Scientist: The target is isopentenyl-diphosphate delta-isomerase from Planctomycetes bacterium Poly30: MSADQDPAMSPWGPRASEKLILVNEGDEVVGTATRAACHEGDGLLHRAFSVYLFDALGRLMIHRRHGSKPLWPGFWSNSCCSHPRHGEDVLEAARRRTKEELGLDVELVPIHRYAYRARYGDVGSEYELVHVFVGRCDPEEIDPDPEEIADLRLFDVEAMDEAIGEESIFTPWFRMAWPTVKERWEKALA

The starting nanobody is: QVQLQESGGGLVQAGGSLRLSCTASGRTFDSLDFGWFRQAPGKEREFVATVKSYRGRTDYADSVKGRFTISRDNAKNTVYLQMNSLKPEDTAVYYCAAGFLSFSRDEDDYSYWGQGTQVTVSS

Modelled complex:
């Protein structure tokens, strides 16, 4: 008996029809598409963000993706990743999702932008132009959304360097961006 | 590379207490989850207790719950196992274990292991 007996259930979740911002490599808007369409097959290049939150001791908050996520379920990743909606500013979207997923109101500083594509088996792909932000967190204030986040950890930079090489544990975008985040986060938050 | 060294084992009368310590080398202590396991003669190694790096969550084997307390002191790079109300069946070699993302009862989830310290509880 399979879970796909419920035709109202999208494999991309309840936000499957949410419109995302299609962009070119220069981050210029070229259209919109649904979340489902952006992630099916090889994916469509869309605007996204990644948030990296450091506590007062310089430890990065990482999270384990919920097992229900269609791409990379159960993998460990940076603090928060998602997409601005059509018409939404990317910094505003990053603040909104950080509040929704982690319960945190944070100041965010842009440090990097890059494009990548990663395929997850036959399920789908991420193909994103990613705006990377850093910020501060107080670990005592974190209130994770249990539908998005299965677990949390705080890793100092050395621990993250030792652990990050495991392709079966960490999401590809986290592994790709970490060297740049490691290089830039202290100065950006100084 | 993490290196673990246990201490505090020894001989104790039933009903007594011991405190085991596990000191970890390196700068990654705050990010590691830790566990204590034990192996009695002729038995398989079994889970005793674990402590998460995040918010200090703990878990215990049923056989030690209420008698043993795991704790961590990040300033000293040390994990403790306070063992109270000791029984002869607690006699074993006690091993400290550590790993990244290893808050688990399963010994295979831990990457780093100490050499063990003997605890002997006499009746």
């Amino acid at each position: 008996m399979s879970a796909d007996q419920d035709p109202a259930m999208s494999p991309w979740g309840p936000r499957a029809s949410e419109k995302l911002i299609l962009v070119n490599e220069g981050d210029e808007v070229v259209g919109t598409a649904t979340r489902a369409a952006c992630h099916e097959g090889d994916g469509l290049l869309h605007r996204a963000f990644s948030v990296y939150l450091f506590d007062a001791l310089g430890r990065l908050m990482i999270h384990r993706r919920h097992g229900s996520k269609p791409l990379w379920p159960g993998f460990w990743s940076n603090s928060c990743c998602s997409h601005p909606r059509h018409g939404e500013d990317v910094l505003e979207a990053a603040r909104r999702r950080t509040k929704e997923e982690l319960g945190l109101d944070v100041e965010l500083v842009p440090i990097h932008r890059y494009a990548y594509r990663a395929r997850y088996g036959d399920v789908g792909s991420e193909y994103e132009l990613v705006h990377v932000f850093v910020g501060r967190c107080d670990p005592e204030e974190i209130d994770p959304d249990p539908e998005e986040i299965a677990d949390l950890r705080l890793f100092d930079v050395e621990a993250m360097d030792e652990a990050i090489g495991e392709e079966s544990i960490f999401t590809p975008w986290f592994r790709m961006a970490w060297p740049t985040v490691k290089e830039r986060w202290e100065k950006a938050l100084a | 590379q993490v290196q673990l060294q246990e201490s505090g084992g020894g001989l104790v009368q039933a009903g007594g207490s011991l405190r085991l310590s596990c000191t970890a080398s390196g700068r990654t202590f705050d990010s590691l989850d830790f566990g204590w396991f034990r192996q009695a003669p002729g038995k398989e190694r079994e889970f005793v207790a674990t402590v998460k790096s995040y918010r200090g969550r703990t878990d215990y084997a049923d056989s030690v719950k209420g008698r043993f307390t795991i704790s961590r002191d990040n300033a000293k790079n040390t994990v403790y196992l306070q063992m109270n109300s000791l029984k002869p069946e607690d006699t074993a070699v006690y091993y400290c274990a550590a790993g990244f993302l290893s808050f688990s009862r399963d010994e295979d989830d831990y990457s780093y292991w100490g050499q063990g310290t003997q605890v002997t509880v006499s009746s």

Where do they meet?

Colleague: On the target's strand from Asp151 to Phe155, the helix bearing Glu158, Ala159 and Glu162, and neighbors including Trp76, Pro139 and Ile142. Numbering is sequential along each chain, not by an antibody scheme. Every structure and binding outcome here is a model's prediction, not a measurement.

Scientist: What does Thr28Ser do in the nanobody's CDR1?

Colleague: It is predicted to boost binding and becomes the incumbent, the design to beat. Threonine rests against target Glu158 and Ala159; serine keeps Ala159 and hydrogen-bonds to target Asp156. Binder Tyr112 also gains a hydrogen bond to target Glu162, so either new bond may contribute.

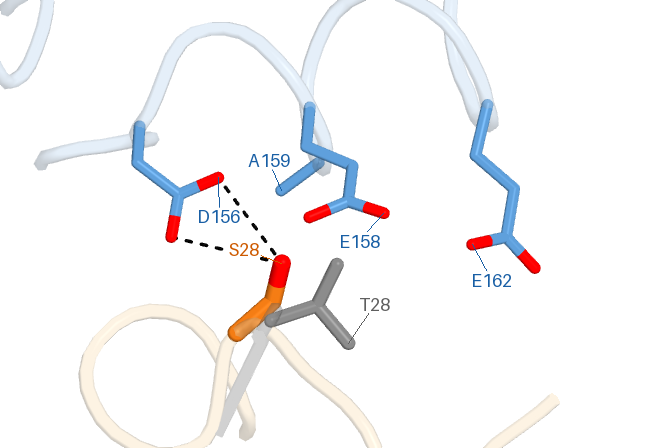
Thr28Ser near Asp156, Glu158, Ala159 and Glu162, with the old side chain gray, the new one orange and target residues blue. The close-ups each come from a single predicted structure, whose polar contacts are dashed; the discussion ignores those that don't recur across predictions.

Scientist: And Asp33Glu, also in CDR1?

Colleague: It scores far below the incumbent. Aspartate forms a salt bridge with target Arg153, whereas with glutamate the model cannot place the nanobody reliably. The charge is unchanged, which suggests that length matters.

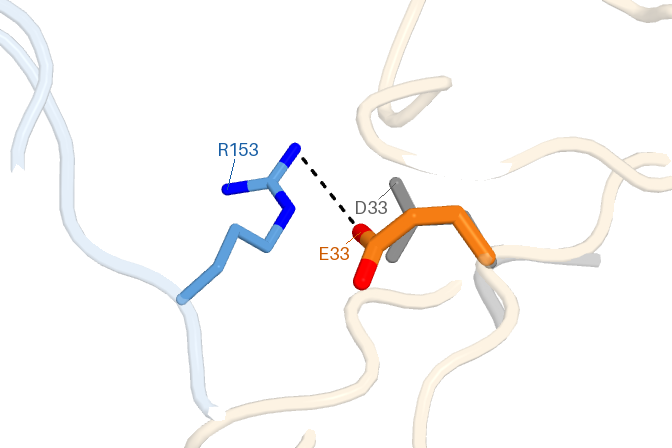
Asp33Glu with target Arg153.

Scientist: What about Phe100Ile in CDR3?

Colleague: That is expected to hurt. Phenylalanine lies against target Phe155, Ala159 and Glu162, while isoleucine retains only Phe155. Binder Arg27 also loses target Glu158. Branching close to the backbone may keep isoleucine from covering the helix.

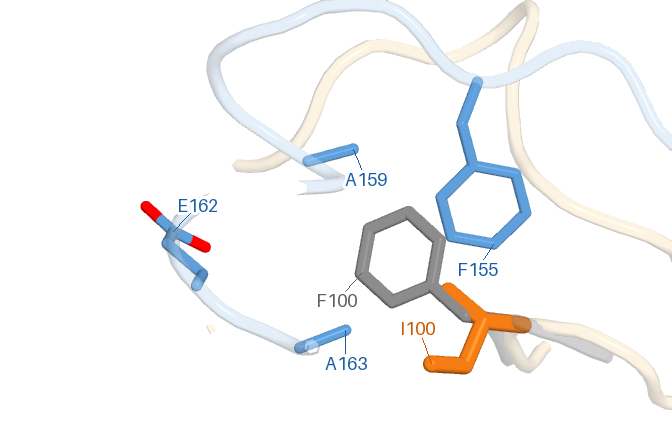
Phe100Ile with target Phe155, Ala159, Glu162 and Ala163.

Scientist: How does Ser111Lys fare in CDR3?

Colleague: It comes out ahead in the prediction and joins Ser28 in the incumbent. Serine has no consistent partner, but lysine reaches target Glu162 to form a salt bridge. A long, positive side chain plausibly suits this acidic helix, though binder Ser28 loses touch with target Ala159.

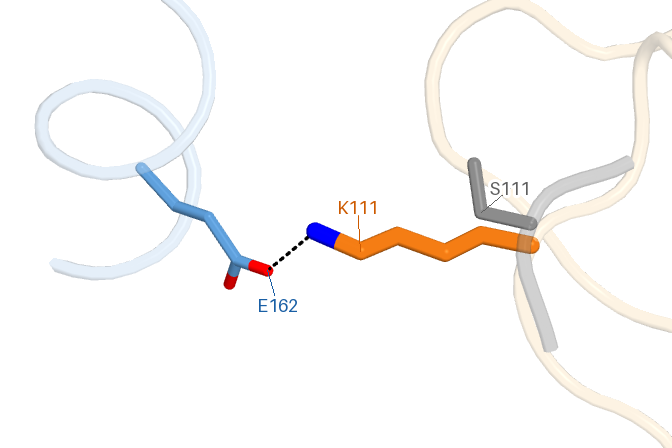
Ser111Lys with target Glu162.

Scientist: What happens with Arg55Asn in CDR2?

Colleague: The design is much less likely to bind, by the model. Arginine hydrogen-bonds to the target backbone at Pro139 and Ile142; asparagine, probably too short, holds nothing steadily. Binder Ser28 and Lys111 lose their bonds to the target too.

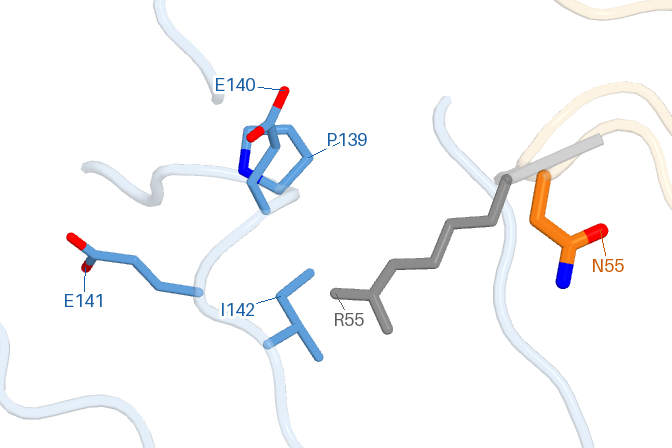
Arg55Asn with target Pro139 through Ile142.

Scientist: And Tyr54Ser next door?

Colleague: It is predicted to diminish binding sharply. Tyrosine sits against target Leu152 and Leu154, while serine only grazes Arg153. Binder Ser31 loses its hydrogen bonds to the target backbone, and new bonds elsewhere don't compensate. The leucines seem to need a broad nonpolar surface.

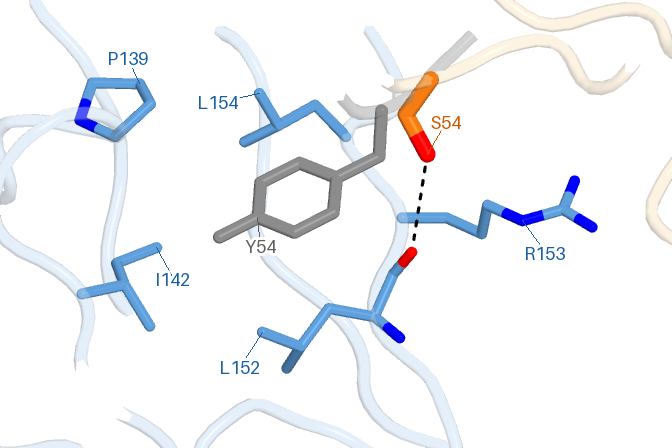
Tyr54Ser with target Ile142, Leu152, Arg153 and Leu154.

Scientist: What does Ser31Leu do in CDR1?

Colleague: It falls far behind in the prediction. Serine touches target Phe155 and hydrogen-bonds to the backbone of Leu154 and Asp156. With leucine, no dependable binding arrangement emerges. It lacks the hydroxyl and is probably too bulky so close to the strand.

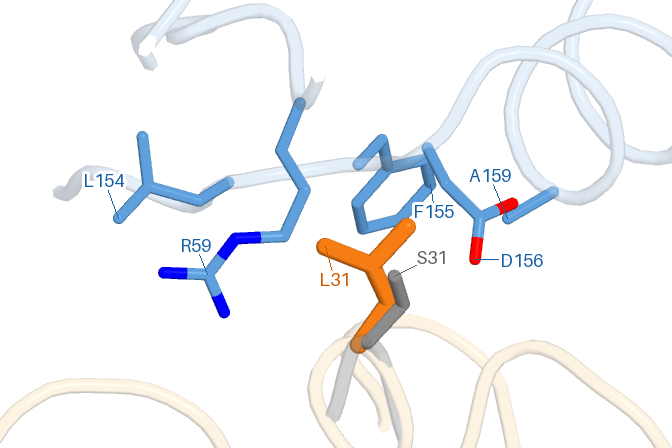
Ser31Leu laid onto the earlier design's pose, with target Leu154, Phe155 and Asp156.

Scientist: How about Arg27Ile, in the same loop?

Colleague: It scores about level, so the incumbent stays. Arginine's salt bridge with target Glu158 gives way to simple packing against that residue, and binder Lys111 loses its bridge as well. Apparently neither charge pair is indispensable.

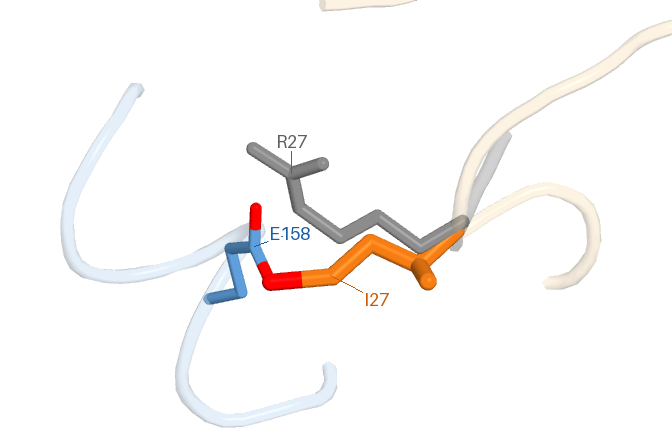
Arg27Ile with target Glu158.

Scientist: What about Arg55Val?

Colleague: It is expected to hurt, though less than asparagine. Valine's side chain cannot hydrogen-bond to target Pro139 and Ile142 as arginine's does, and binder Ser28, Ser31 and Lys111 each lose a bond. Binder Tyr54 picks up target Pro139, perhaps softening the loss.

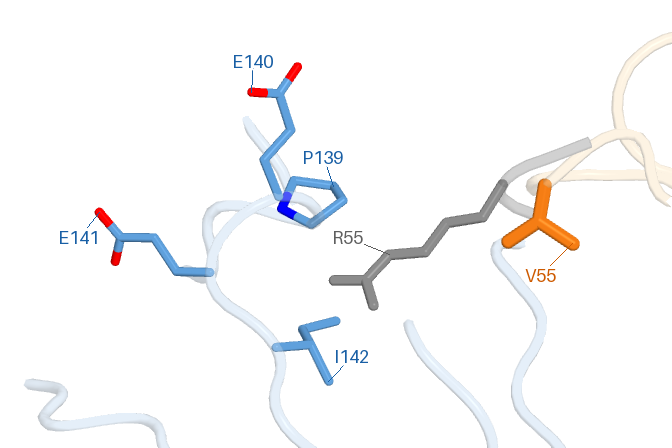
Arg55Val with target Pro139 through Ile142.

Scientist: And Leu101Pro in CDR3?

Colleague: The model makes binding far less likely. Leucine nestles among target Trp76, Arg153, Phe155 and Phe170, and the proline design has no trustworthy placement. Proline probably both underfills this largely aromatic patch and constrains the loop.

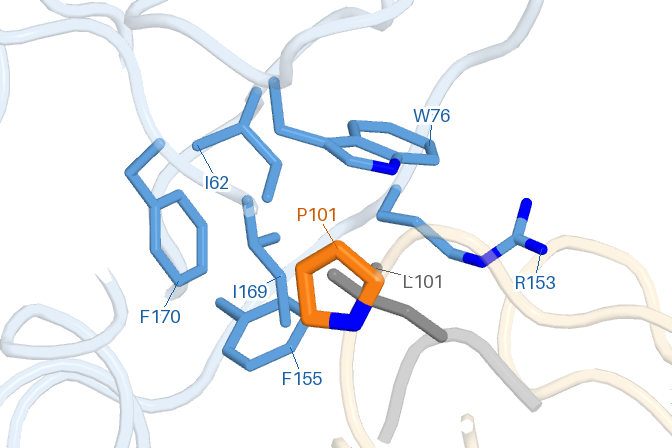
Leu101Pro with target Trp76, Arg153, Phe155 and Phe170.

Scientist: How does Arg27Asn compare?

Colleague: It scores below the incumbent. Asparagine gives up the bridge to target Glu158 and merely brushes Asp156, while binder Ser28 and Lys111 lose their bonds. Since isoleucine is tolerated, keeping some contact with Glu158 may matter more than charge.

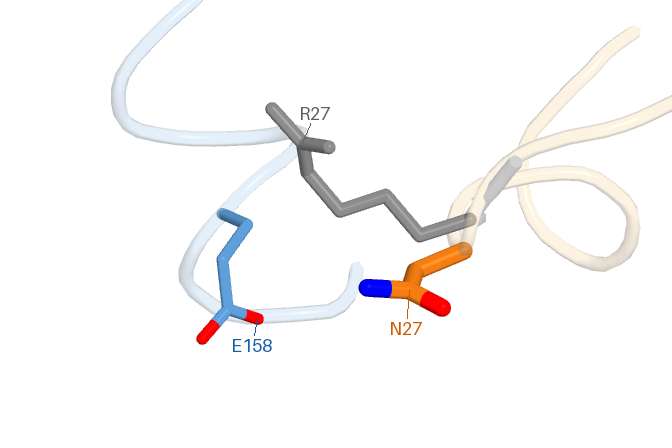
Arg27Asn with target Glu158.

Scientist: What does Phe100Leu do?

Colleague: It is expected to help, and becomes the incumbent alongside Ser28 and Lys111. Leucine keeps phenylalanine's contacts with target Phe155, Ala159 and Glu162, while binder Leu101 loses target Phe170. Those contacts don't explain the gain, but leucine, branching farther out than isoleucine, may fit the surface better.

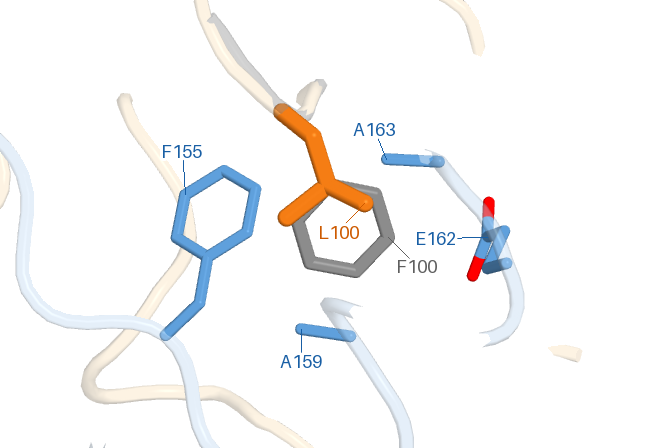
Phe100Leu with target Phe155, Ala159, Glu162 and Ala163.

Scientist: And Asp30Ser in CDR1?

Colleague: Predicted binding is essentially unchanged, so the mutation isn't kept. Aspartate skims target Leu57, Arg59 and Leu154, and serine hydrogen-bonds to Arg59. A bond at the rim may be worth little when water can supply the same thing.

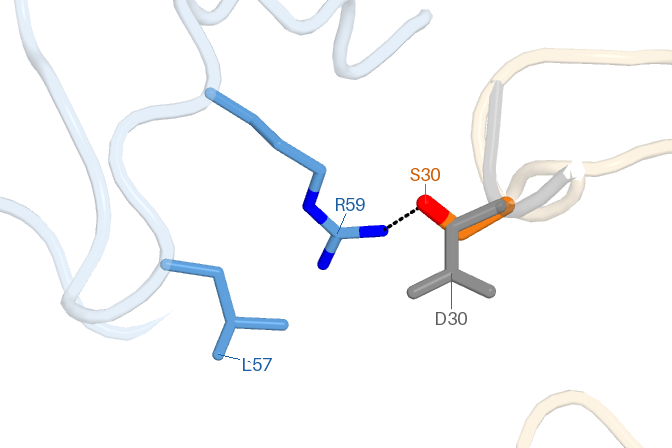
Asp30Ser with target Leu57 and Arg59.

Scientist: What about Asp33Glu on this incumbent?

Colleague: Again it scores far below. This time glutamate keeps the salt bridge with target Arg153 and leans against it. Binder Ser31, however, loses target Phe155 and the Leu154 backbone, bonding to Arg153 and the Asp156 side chain instead. The extra methylene may push the loop out of position.

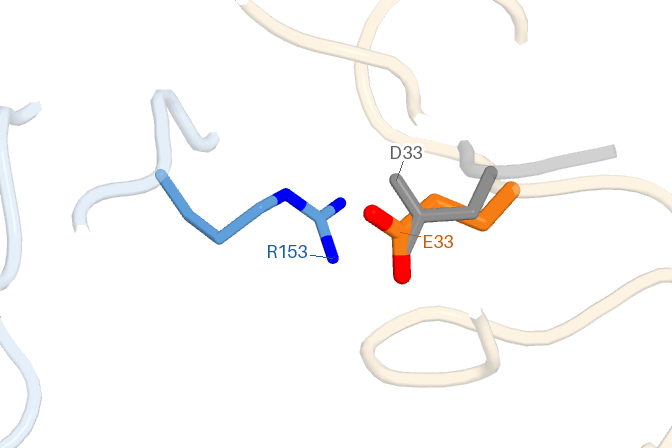
Asp33Glu with target Arg153.

Scientist: How does Leu100Asp fare?

Colleague: It is predicted to diminish binding greatly. Of leucine's target partners, aspartate keeps Phe155 but loses Ala159 and Glu162. Binder Arg27 lets go of target Glu158, and a new bridge from binder Asp30 to target Arg59 doesn't compensate. Negative charge is probably unwelcome on a nonpolar patch beside Glu162.

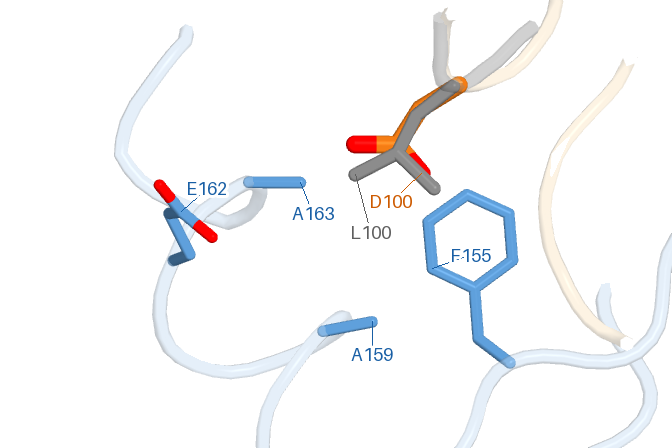
Leu100Asp with target Phe155, Ala159, Glu162 and Ala163.

Scientist: And Tyr54Lys?

Colleague: It comes out far behind in the prediction. Tyrosine covers target Leu152, Arg153 and Leu154, whereas lysine leaves the model unsure where the nanobody sits. Like serine, it lacks the ring that seems to suit this strand, and it may also repel Arg153.

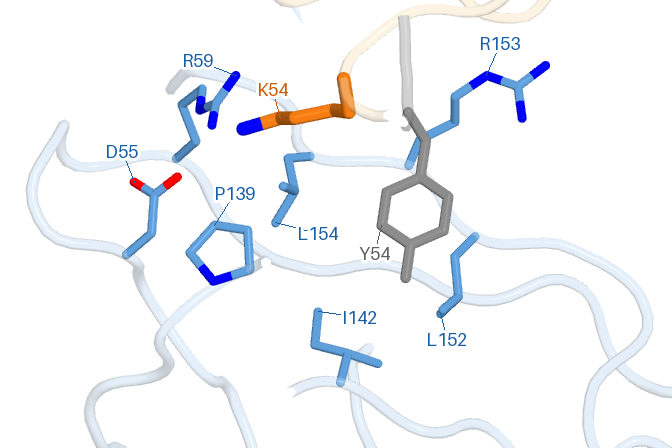
Tyr54Lys laid onto the earlier design's pose, with target Leu152, Arg153 and Leu154.

Scientist: What does Ser53Glu do in CDR2?

Colleague: It is expected to hurt badly. Serine only just reaches target Arg153, while glutamate presses against Arg153 and Leu154 and hydrogen-bonds to the Leu154 backbone. The added contacts don't explain the drop; one possibility is the cost of burying a charge without a salt bridge.

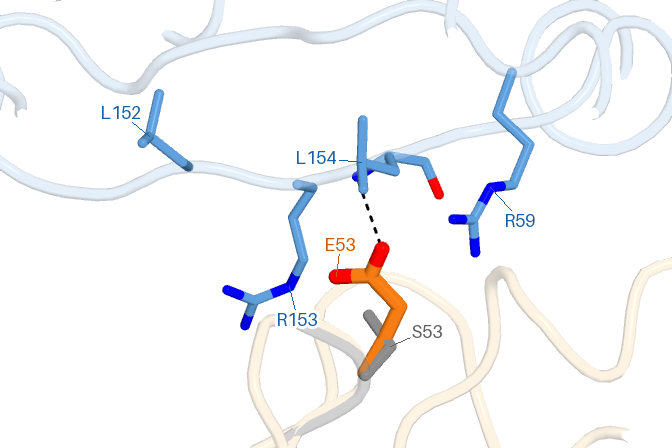
Ser53Glu with target Arg59, Leu152, Arg153 and Leu154.

Scientist: And Ser102Ala in CDR3?

Colleague: It scores about the same, and the incumbent stands. Serine has only a glancing contact with target Arg153 and alanine has no lasting one, so the hydroxyl seems to contribute little.

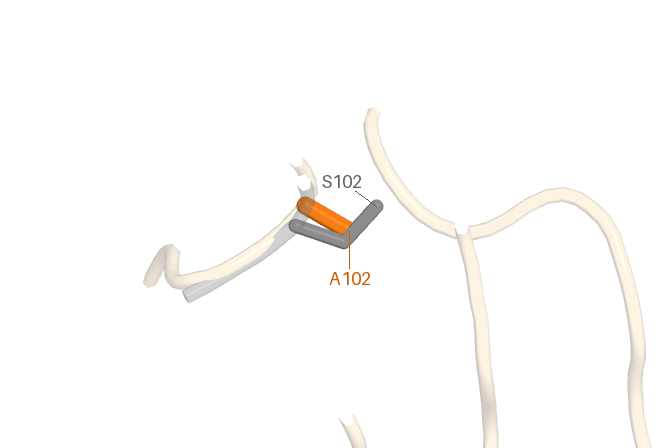
Ser102Ala, with no target residue close enough to be drawn.

Scientist: Which design is best overall?

Colleague: The one carrying Thr28Ser, Ser111Lys and Phe100Leu. It scores far above the starting nanobody, with a confidently predicted interface. Its sequence is: QVQLQESGGGLVQAGGSLRLSCTASGRSFDSLDFGWFRQAPGKEREFVATVKSYRGRTDYADSVKGRFTISRDNAKNTVYLQMNSLKPEDTAVYYCAAGLLSFSRDEDDYKYWGQGTQVTVSS

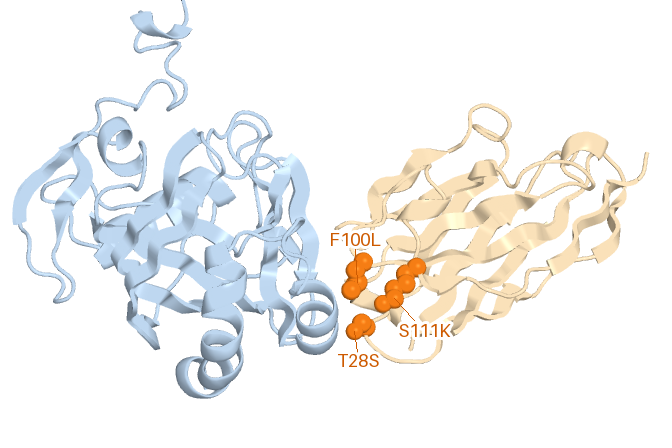
The final complex, with the target pale blue, the binder pale orange and side chains that differ from the start as orange spheres.

Scientist: So what does this target want from a binder?

Colleague: The predictions favor a close fit around the target's Leu152 to Phe155 strand. Binder Tyr54 supplies a ring for the two leucines, Leu101 fills the patch by Trp76 and Phe155, and Leu100 spans from Phe155 to the helix.

Polar side chains do best at the appropriate length. The binder's small Ser31 meets the strand's backbone, Ser28 meets target Asp156, short Asp33 pairs with target Arg153, and long Arg55 reaches the backbone at Pro139 and Ile142. Facing the acidic helix, the model prefers lysine at binder position 111 and accepts arginine or isoleucine at 27. Positions 30 and 102 tolerate the small substitutions tried.

The predictions disfavor larger side chains at binder positions 31, 33 and 53, shorter ones at 55, asparagine at 27, loss of the ring at 54, isoleucine or aspartate at 100, and proline at 101. Extra contacts alone don't ensure better predicted binding.